Nanobody variants against a DUF2452 domain-containing protein

Target sequence: MTNKTKNNSLLPYGTSSSAPAIKLPDLKLFHSERGSIARNYFENAAELLNKEFNELKELSQLNDIVYGASYNFVPRVGQKYHLYQKEDGSYLLSMIENWKTYKFLASVTYTADSVWKRS

Starting nanobody, numbered sequentially along the chain: ELQLVESGGGLVQAGGSLTVSCAASGFTISLYATGWSRQAPGKERELVAGINFFGQTYYADTVKGRFTISRDNAKNTLYLQMNSLKPEDTAMYYCARSDDPFSLKEADFDYWGQGTQVTVSG

Co-folded model of the target and the binder:
């Protein structure tokens, strides 16, 4: 196993040994045969909640990256911008599309809540 | 507890197709770079496919056009669809993760599963 020193400050829990998951508190409440039939409904609902929680974590990681990027303009609500990575690993946000000097990472849109979303 | 559990390996004839899966627990796969490495007997481990936080993908030249990496974030599961399999694709296939969410480079992948054997006959 290769040991690597963690040096990406944009990963809020890249060293975490666990990730949170939403689980049903006690499936034993469904002791009857008919109760067990309903279990799939609650498991599917919990799965949906986990999907939404993971999407929130992804959005917050994106915003950590974008707010850590260099740019010299004031973002406008509804406008698309383009996130790039420089050779030194730092990030650049630009109005320039298809800028070949740097590695393109994603297009992002600024929203009224000051939350960056993928375009 | 971080775990990567591969499944779906087996014996397949040349020209055939196979999908291998990796169930991840202890972390959310969409927040990291994940991928598939393979190792044949007597050979060095080779990263054959990767996918990063932004959804950008990497494929080794030897598998490009034949293999497709994907993930199902709701199931926290990584997939490798392997088509047009050749005897040289025979290897132990390992699910891998990097702490760098953007990395598509083999050297940055530090966490591994136990592997699943893929054997291509003929």
């Amino acid at each position: 196993m290769t040991n690597k020193t963690k040096n990406n400050s944009l990963l809020p829990y890249g060293t975490s040994s666990s990730a949170p998951a939403i689980k049903l508190p006690d499936l034993k409440l469904f002791h009857s045969e008919r109760g067990s039939i309903a279990r799939n409904y609650f498991e599917n609902a919990a799965e949906l909640l986990n999907k939404e929680f993971n999407e929130l974590k992804e959005l917050s990681q994106l915003n950590d990256i974008v707010y850590g990027a260099s740019y010299n303009f004031v973002p406008r609500v509804g406008q698309k911008y383009h996130l790039y990575q420089k050779e030194d690993g730092s990030y650049l946000l630009s109005m320039i599309e298809n800028w070949k000097t740097y590695k393109f990472l994603a297009s992002v849109t600024y929203t009224a809540d000051s939350v960056w979303k993928r375009s | 507890e971080l775990q990567l559990v591969e499944s779906g390996g087996g014996l397949v004839q040349a020209g055939g197709s196979l999908t291998v899966s990796c169930a991840a627990s202890g972390f959310t796969i969409s927040l990291y770079a994940t991928g598939w490495s393979r190792q044949a007997p007597g050979k060095e481990r080779e990263l054959v496919a990767g996918i990063n936080f932004f959804g950008q993908t990497y494929y080794a030249d030897t598998v490009k056009g034949r293999f497709t990496i994907s993930r199902d974030n709701a199931k926290n599961t990584l997939y490798l669809q392997m088509n047009s399999l050749k005897p040289e694709d025979t290897a132990m296939y390992y699910c891998a993760r990097s702490d760098d969410p953007f990395s598509l480079k083999e050297a940055d992948f530090d966490y591994w599963g136990q592997g699943t054997q893929v054997t291509v006959s003929g």

All structures and outcomes here were computed from predicted models of the binding interface, not measured.

Trial 1. Phe53Leu, in CDR2, scored far below the starting design. The phenylalanine had rested against Glu58, Gln61, Leu62 and Ile65 on a target helix, while its backbone hydrogen-bonded to target Arg118. With leucine, the nanobody could not be placed reliably on the target. Leucine is also hydrophobic, but probably could not cover the helix as the broad, flat ring had.

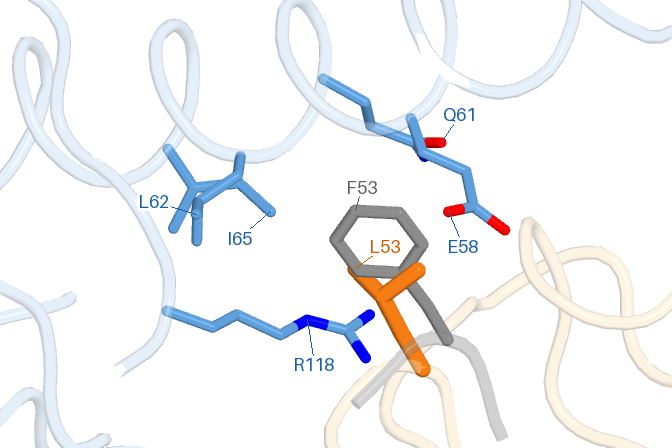
Phe53Leu, with the old side chain in gray, the new one in orange, and target Glu58, Gln61, Leu62, Ile65 and Arg118 in blue. Each close-up shows one of several predicted models, with close polar atoms joined by dashes; the text goes by what most predictions agree on, which may be fewer bonds.

Trial 2. Phe27Ile, in CDR1, left predicted affinity about the same, so the starting design remained the running best. Phe27 had made no consistent contact with the target, and isoleucine only grazed target Ser18 in a shifted pose. Neither side chain appeared to contribute much in this setting.

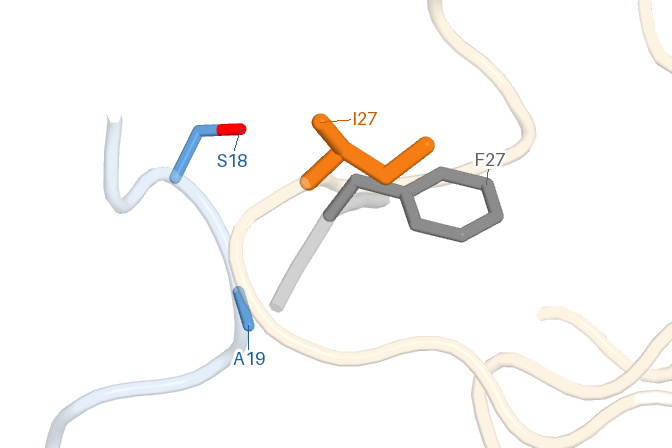
Phe27Ile beside target Ser18 and Ala19.

Trial 3. Gly55Lys, in CDR2, strengthened the modelled interaction and was carried forward. Glycine had lightly touched target Arg118, whereas lysine found no lasting partner, so its own contacts did not explain the gain. The pose moved: binder Gln56 gained a hydrogen bond to the backbone of target Leu105, and framework Asn76 settled against target Ala19, while binder Thr28 came away from target Asn54. The benefit may have been indirect, through a change in the loop's shape or flexibility.

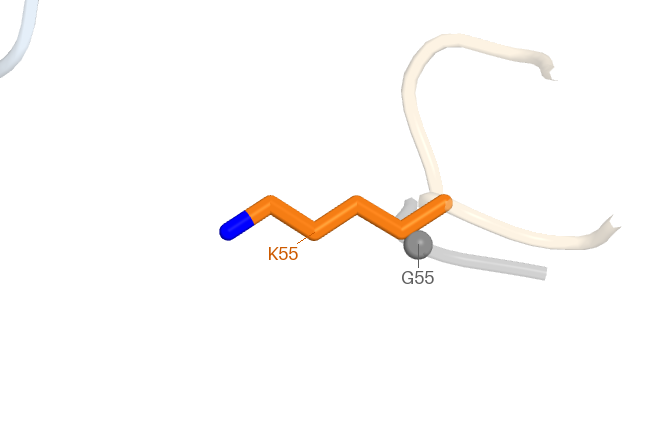
Gly55Lys, with no target residue near enough to be drawn.

Trial 4. Leu31Asn/Phe54Asp caused a large decrease in predicted affinity from the running best. Leu31 in CDR1 had lain along target Lys57, Glu58 and Gln61, and Phe54 in CDR2 had covered Leu83, Leu105 and Ala106 on the target's strands. The variant had no dependable pose. Both changes replaced hydrophobic packing with short polar groups, and an aspartate would be costly to bury on a nonpolar patch, but their effects could not be separated.

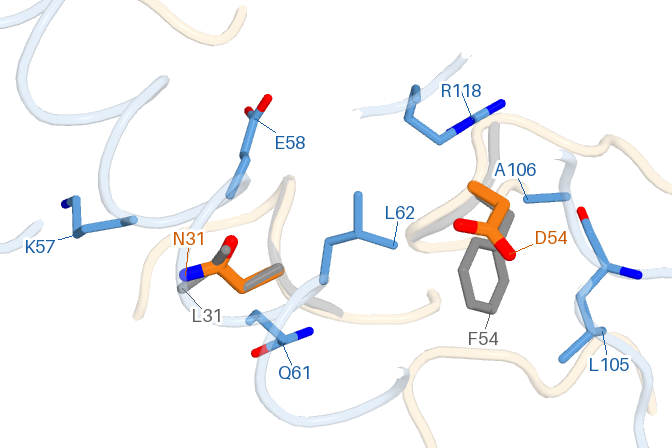
Leu31Asn/Phe54Asp laid onto the earlier pose, with target Lys57, Glu58, Gln61, Leu62, Leu105, Ala106 and Arg118.

Trial 5. Phe53Leu, now in the design carrying Lys55, made the modelled interaction much weaker. In the running best, the ring still sat on target Glu58, Gln61, Leu62 and Ile65, and replacing it again left the binding mode uncertain. The pose adopted with Lys55 apparently depended on this phenylalanine too.

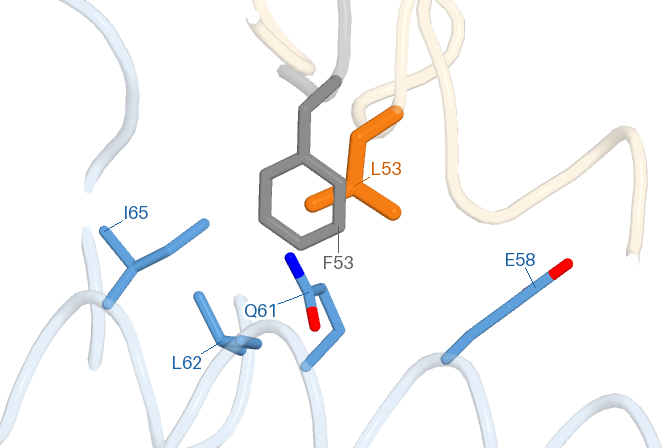
Phe53Leu against target Glu58, Gln61, Leu62 and Ile65.

Trial 6. Phe27Ile, also repeated alongside Lys55, scored below the running best. Phenylalanine had brushed target Ala19 and Pro20, and isoleucine brushed only Ala19. As the pose shifted, binder Thr28 regained its contact with target Asn54, but binder Asn76 lost its packing against Ala19. That packing had been absent from the starting design, which may be why the same change was neutral there.

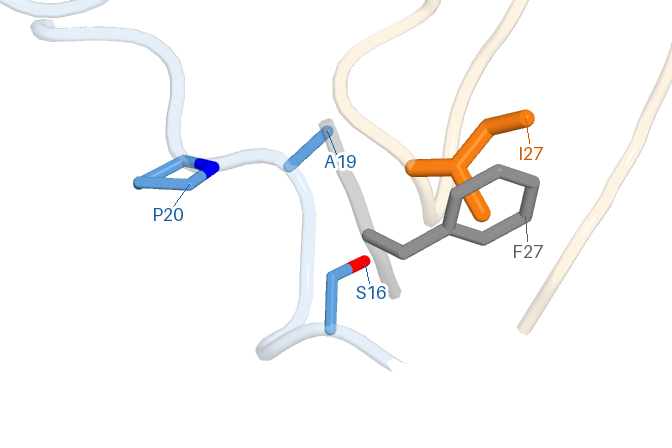
Phe27Ile near target Ser16, Ala19 and Pro20.

Trial 7. With Ser30Gly/Asp110Thr, predicted affinity decreased. Ser30 in CDR1 had packed against target Glu58 and hydrogen-bonded to it, while glycine, lacking a hydroxyl, hardly reached it. In CDR3, threonine gave up the faint contact between Asp110 and target Lys4, and the pose moved as well. The lost hydrogen bond seemed the likelier cause, although neither change was tested alone.

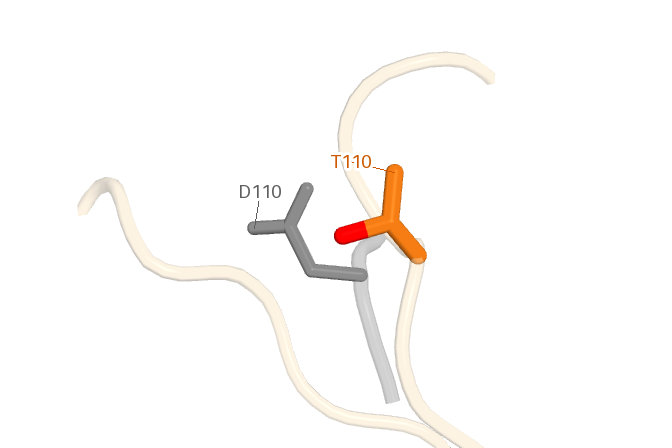
Asp110Thr, with the old binder laid onto the new pose and no target residue close enough to be drawn.

Trial 8. Phe53Ile scored far below the running best. The ring's packing on target Glu58, Gln61, Leu62 and Ile65 gave way to a complex that could not be modelled with confidence. Isoleucine branches differently from leucine yet fared similarly, suggesting that hydrophobicity alone was not enough for this part of the helix.

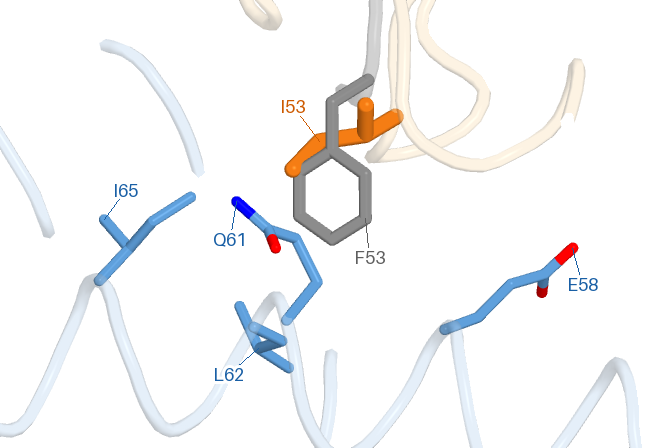
Phe53Ile with target Glu58, Gln61, Leu62 and Ile65.

Trial 9. Phe27Gly scored about level with the running best and was not kept. The light contacts with target Ala19 and Pro20 disappeared, and the nanobody repositioned. Binder Pro101 gained packing on target Ile65, and binder Phe102 traded target Tyr91 for Lys103. Meanwhile, binder Ser30 stopped packing on target Glu58, and binder Gln56 lost its bond to the backbone of target Leu105. These gains and losses may have cancelled, and the ring at position 27 appeared dispensable.

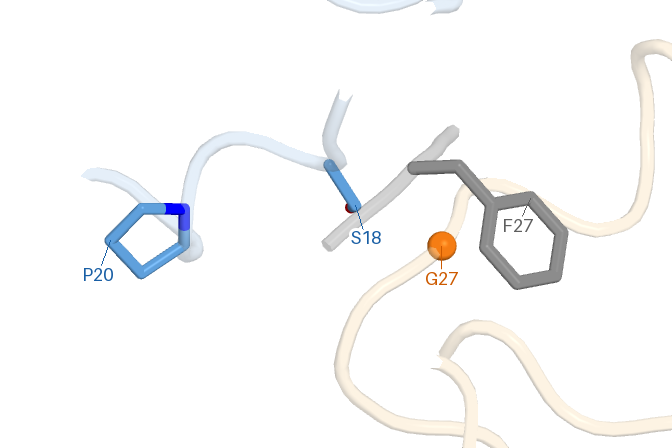
Phe27Gly near target Ser18 and Pro20.

Trial 10. The modelled interaction became far weaker with Gly26Ser/Phe53Asn. Gly26 in CDR1 had only skimmed target Ser18, whereas Phe53 had been seated on the target helix, and the variant yielded no trustworthy placement. A small amide is a poor substitute for an aromatic surface, and the earlier changes at position 53 suggested that this alone could account for the drop. The effect of Ser26 remained unknown.

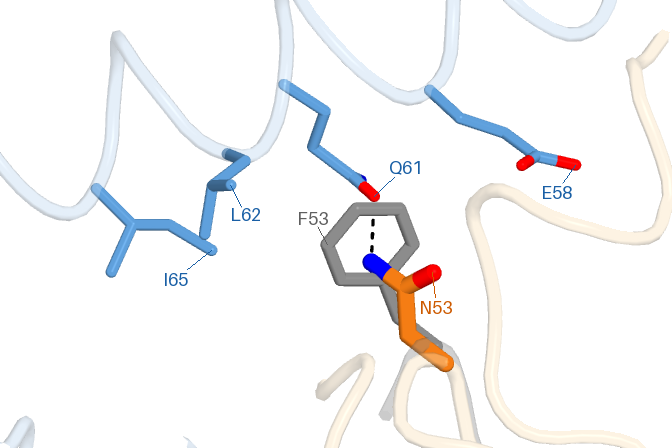
Phe53Asn facing target Glu58, Gln61, Leu62 and Ile65.

Trial 11. Phe102Leu, in CDR3, made little difference to predicted affinity, and the running best stood. Phenylalanine had leaned on Gln85 and Tyr91 in the target's strands. In a shifted pose, leucine leaned on Tyr91 and Leu105 instead, and binder Gln56 lost its hydrogen bond to the Leu105 backbone. Unlike position 53, this site seemed to have no particular need for a ring.

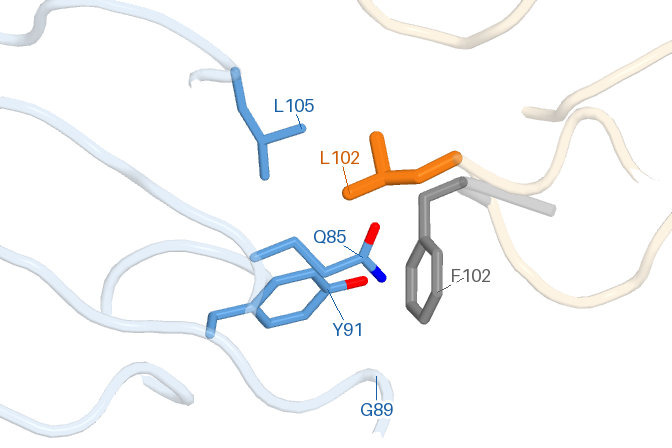
Phe102Leu among target Gln85, Gly89, Tyr91 and Leu105.

Trial 12. Predicted affinity fell sharply with Phe54Arg. The phenylalanine had covered target Leu83, Leu105 and Ala106, and no convincing pose emerged with arginine. A charged group probably suited this hydrophobic patch poorly, and nearby target Arg118 may have added repulsion. Here a change at position 54 was damaging even with binder Leu31 intact.

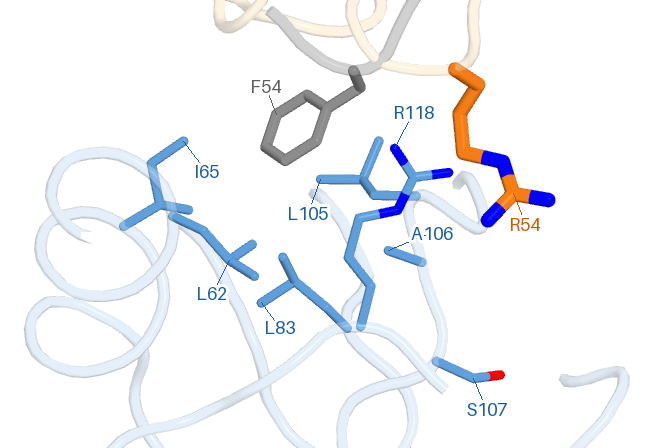
Phe54Arg with target Leu62, Ile65, Leu83, Leu105, Ala106, Ser107 and Arg118.

Trial 13. Phe27Met weakened the modelled interaction. Glancing contacts with target Ala19 and Pro20 were exchanged for an equally faint touch on Ser17, and the pose shifted so that binder Asn76 no longer packed on Ala19. Isoleucine had lost the same packing in trial 6, while the neutral glycine had not. Position 27 may therefore have mattered mainly through how it seated the neighbouring framework.

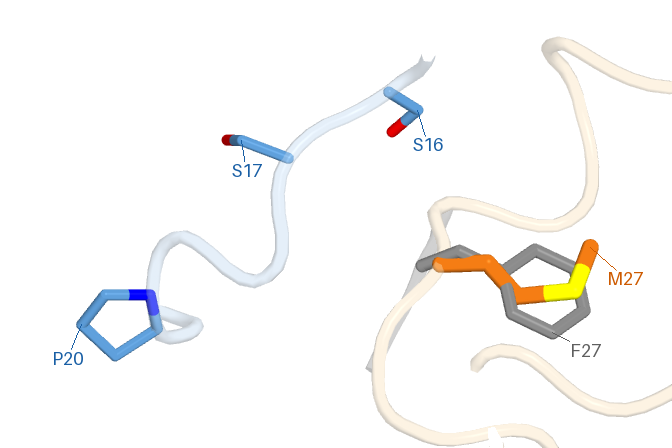
Phe27Met beside target Ser16, Ser17 and Pro20.

Trial 14. Phe53Trp scored far below the running best. Phenylalanine's fit against target Glu58, Gln61, Leu62 and Ile65 was replaced by an unreliable pose, even though the side chain stayed aromatic. The larger indole may not have fitted. Together with the smaller replacements, this pointed to a site selective for both size and shape.

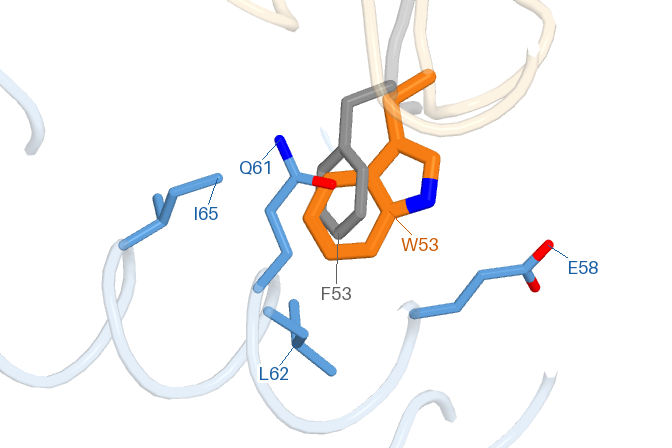
Phe53Trp against target Glu58, Gln61, Leu62 and Ile65.

Trial 15. Phe27Trp/Phe102Asn increased predicted affinity, and both changes entered the running best. In the adjusted pose, tryptophan remained peripheral, grazing target Ser18 as well as Ala19 and Pro20. Where Phe102 had simply packed on target Gln85 and Tyr91, asparagine hydrogen-bonded to both. It also lay against Gln85 and Leu105 and bonded through its backbone to target Lys103. An amide suits such polar partners, making Asn102 a plausible source of the gain, but the paired changes left the credit unresolved.

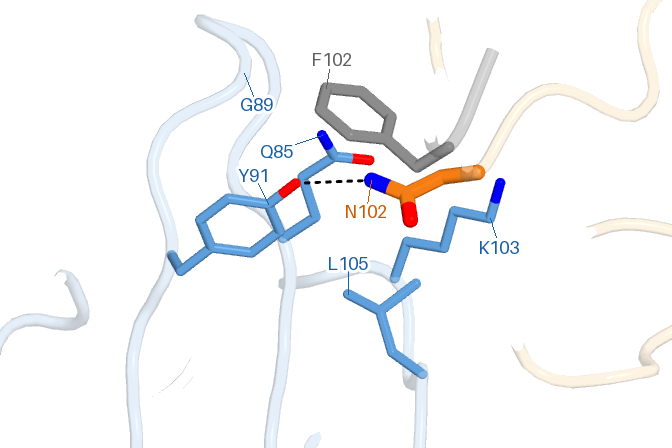
Phe102Asn among target Gln85, Gly89, Tyr91, Lys103 and Leu105.

Trial 16. Asn102Gly scored above the running best and replaced it. The asparagine's side-chain contacts vanished, but the glycine backbone hydrogen-bonded to target Tyr91 and Lys103, and as the pose shifted, binder Asp100 took up hydrogen bonds to target Gln85 and Tyr91. Elsewhere, binder Gln56 exchanged its bond to the backbone of target Leu105 for packing on that residue, and binder Phe54 lost its packing on target Leu62. Glycine's small size and flexibility probably let CDR3 bring its backbone and Asp100 up to these polar groups.

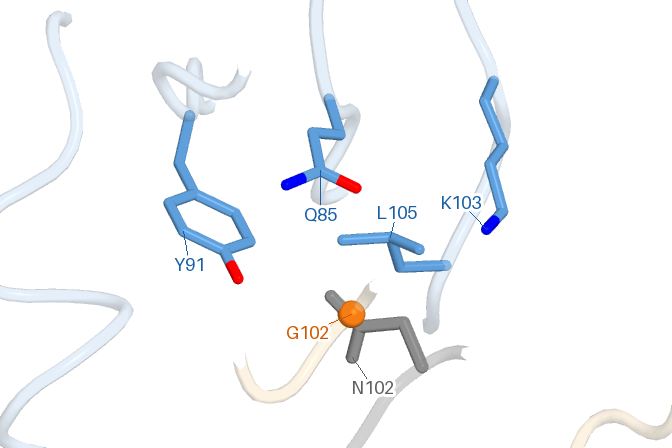
Asn102Gly with target Gln85, Tyr91, Lys103 and Leu105.

Trial 17. Gln56Phe/Tyr111Trp left the modelled interaction essentially unchanged and was not carried forward. In CDR2, phenylalanine packed on target Phe104 and Leu105 but gave up glutamine's hydrogen bond to the Phe104 backbone. In CDR3, Tyr111 had both packed on and hydrogen-bonded to target Lys6, whereas tryptophan merely brushed Lys4. Binder Lys105 gained a bond to the backbone of target Glu87. The new contacts may have offset the lost ones, so neither change could be judged neutral by itself.

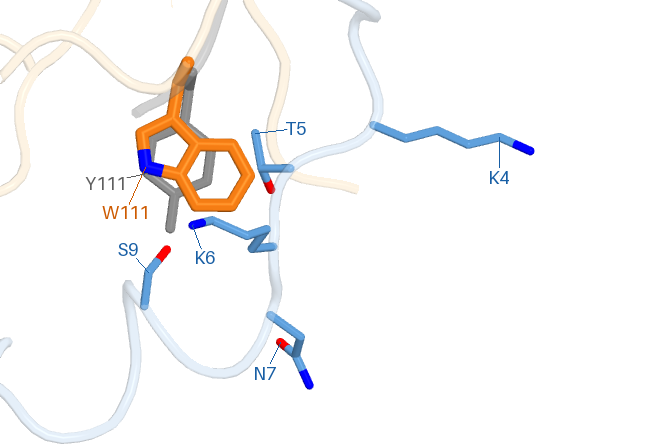
Tyr111Trp, with the old binder laid onto the new pose, near target Lys4, Thr5, Lys6, Asn7 and Ser9.

The best design overall came from trial 16. It carried Phe27Trp/Gly55Lys/Phe102Gly relative to the starting design, scored far above it, and had a confidently predicted interface.

Final sequence: ELQLVESGGGLVQAGGSLTVSCAASGWTISLYATGWSRQAPGKERELVAGINFFKQTYYADTVKGRFTISRDNAKNTLYLQMNSLKPEDTAMYYCARSDDPGSLKEADFDYWGQGTQVTVSG

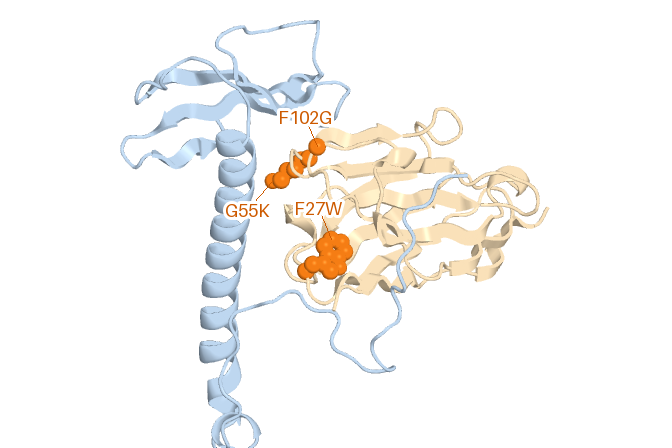
The whole final complex, with the target in pale blue, the binder in pale orange and the side chains that differ from the start as orange spheres.

The predictions favored a binder anchored by phenylalanines in CDR2: Phe53 on the target helix at Glu58, Gln61, Leu62 and Ile65, and Phe54 on the hydrophobic patch formed by Ile65, Leu83, Leu105 and Ala106. CDR1 extended the helix contact, with nonpolar Leu31 lying along it and the small hydroxyl residues Thr28 and Ser30 hydrogen-bonding to target Lys57 and Glu58, respectively. At target Gln85, Tyr91 and Lys103, the models preferred hydrogen bonding to bulk, best supplied by Asp100 and the backbone of Gly102. Lysine was favored over glycine at position 55, apparently indirectly. Position 27 accommodated very different sizes, seemingly as long as framework Asn76 stayed against target Ala19.

The predictions argued most strongly against aliphatic or larger aromatic residues at position 53 and arginine at 54. Isoleucine and methionine at 27 were also disfavored once Lys55 was present. Asparagine at 31 or 53, aspartate at 54 and removal of the Ser30 hydroxyl looked unfavorable too, although that evidence came only from paired changes.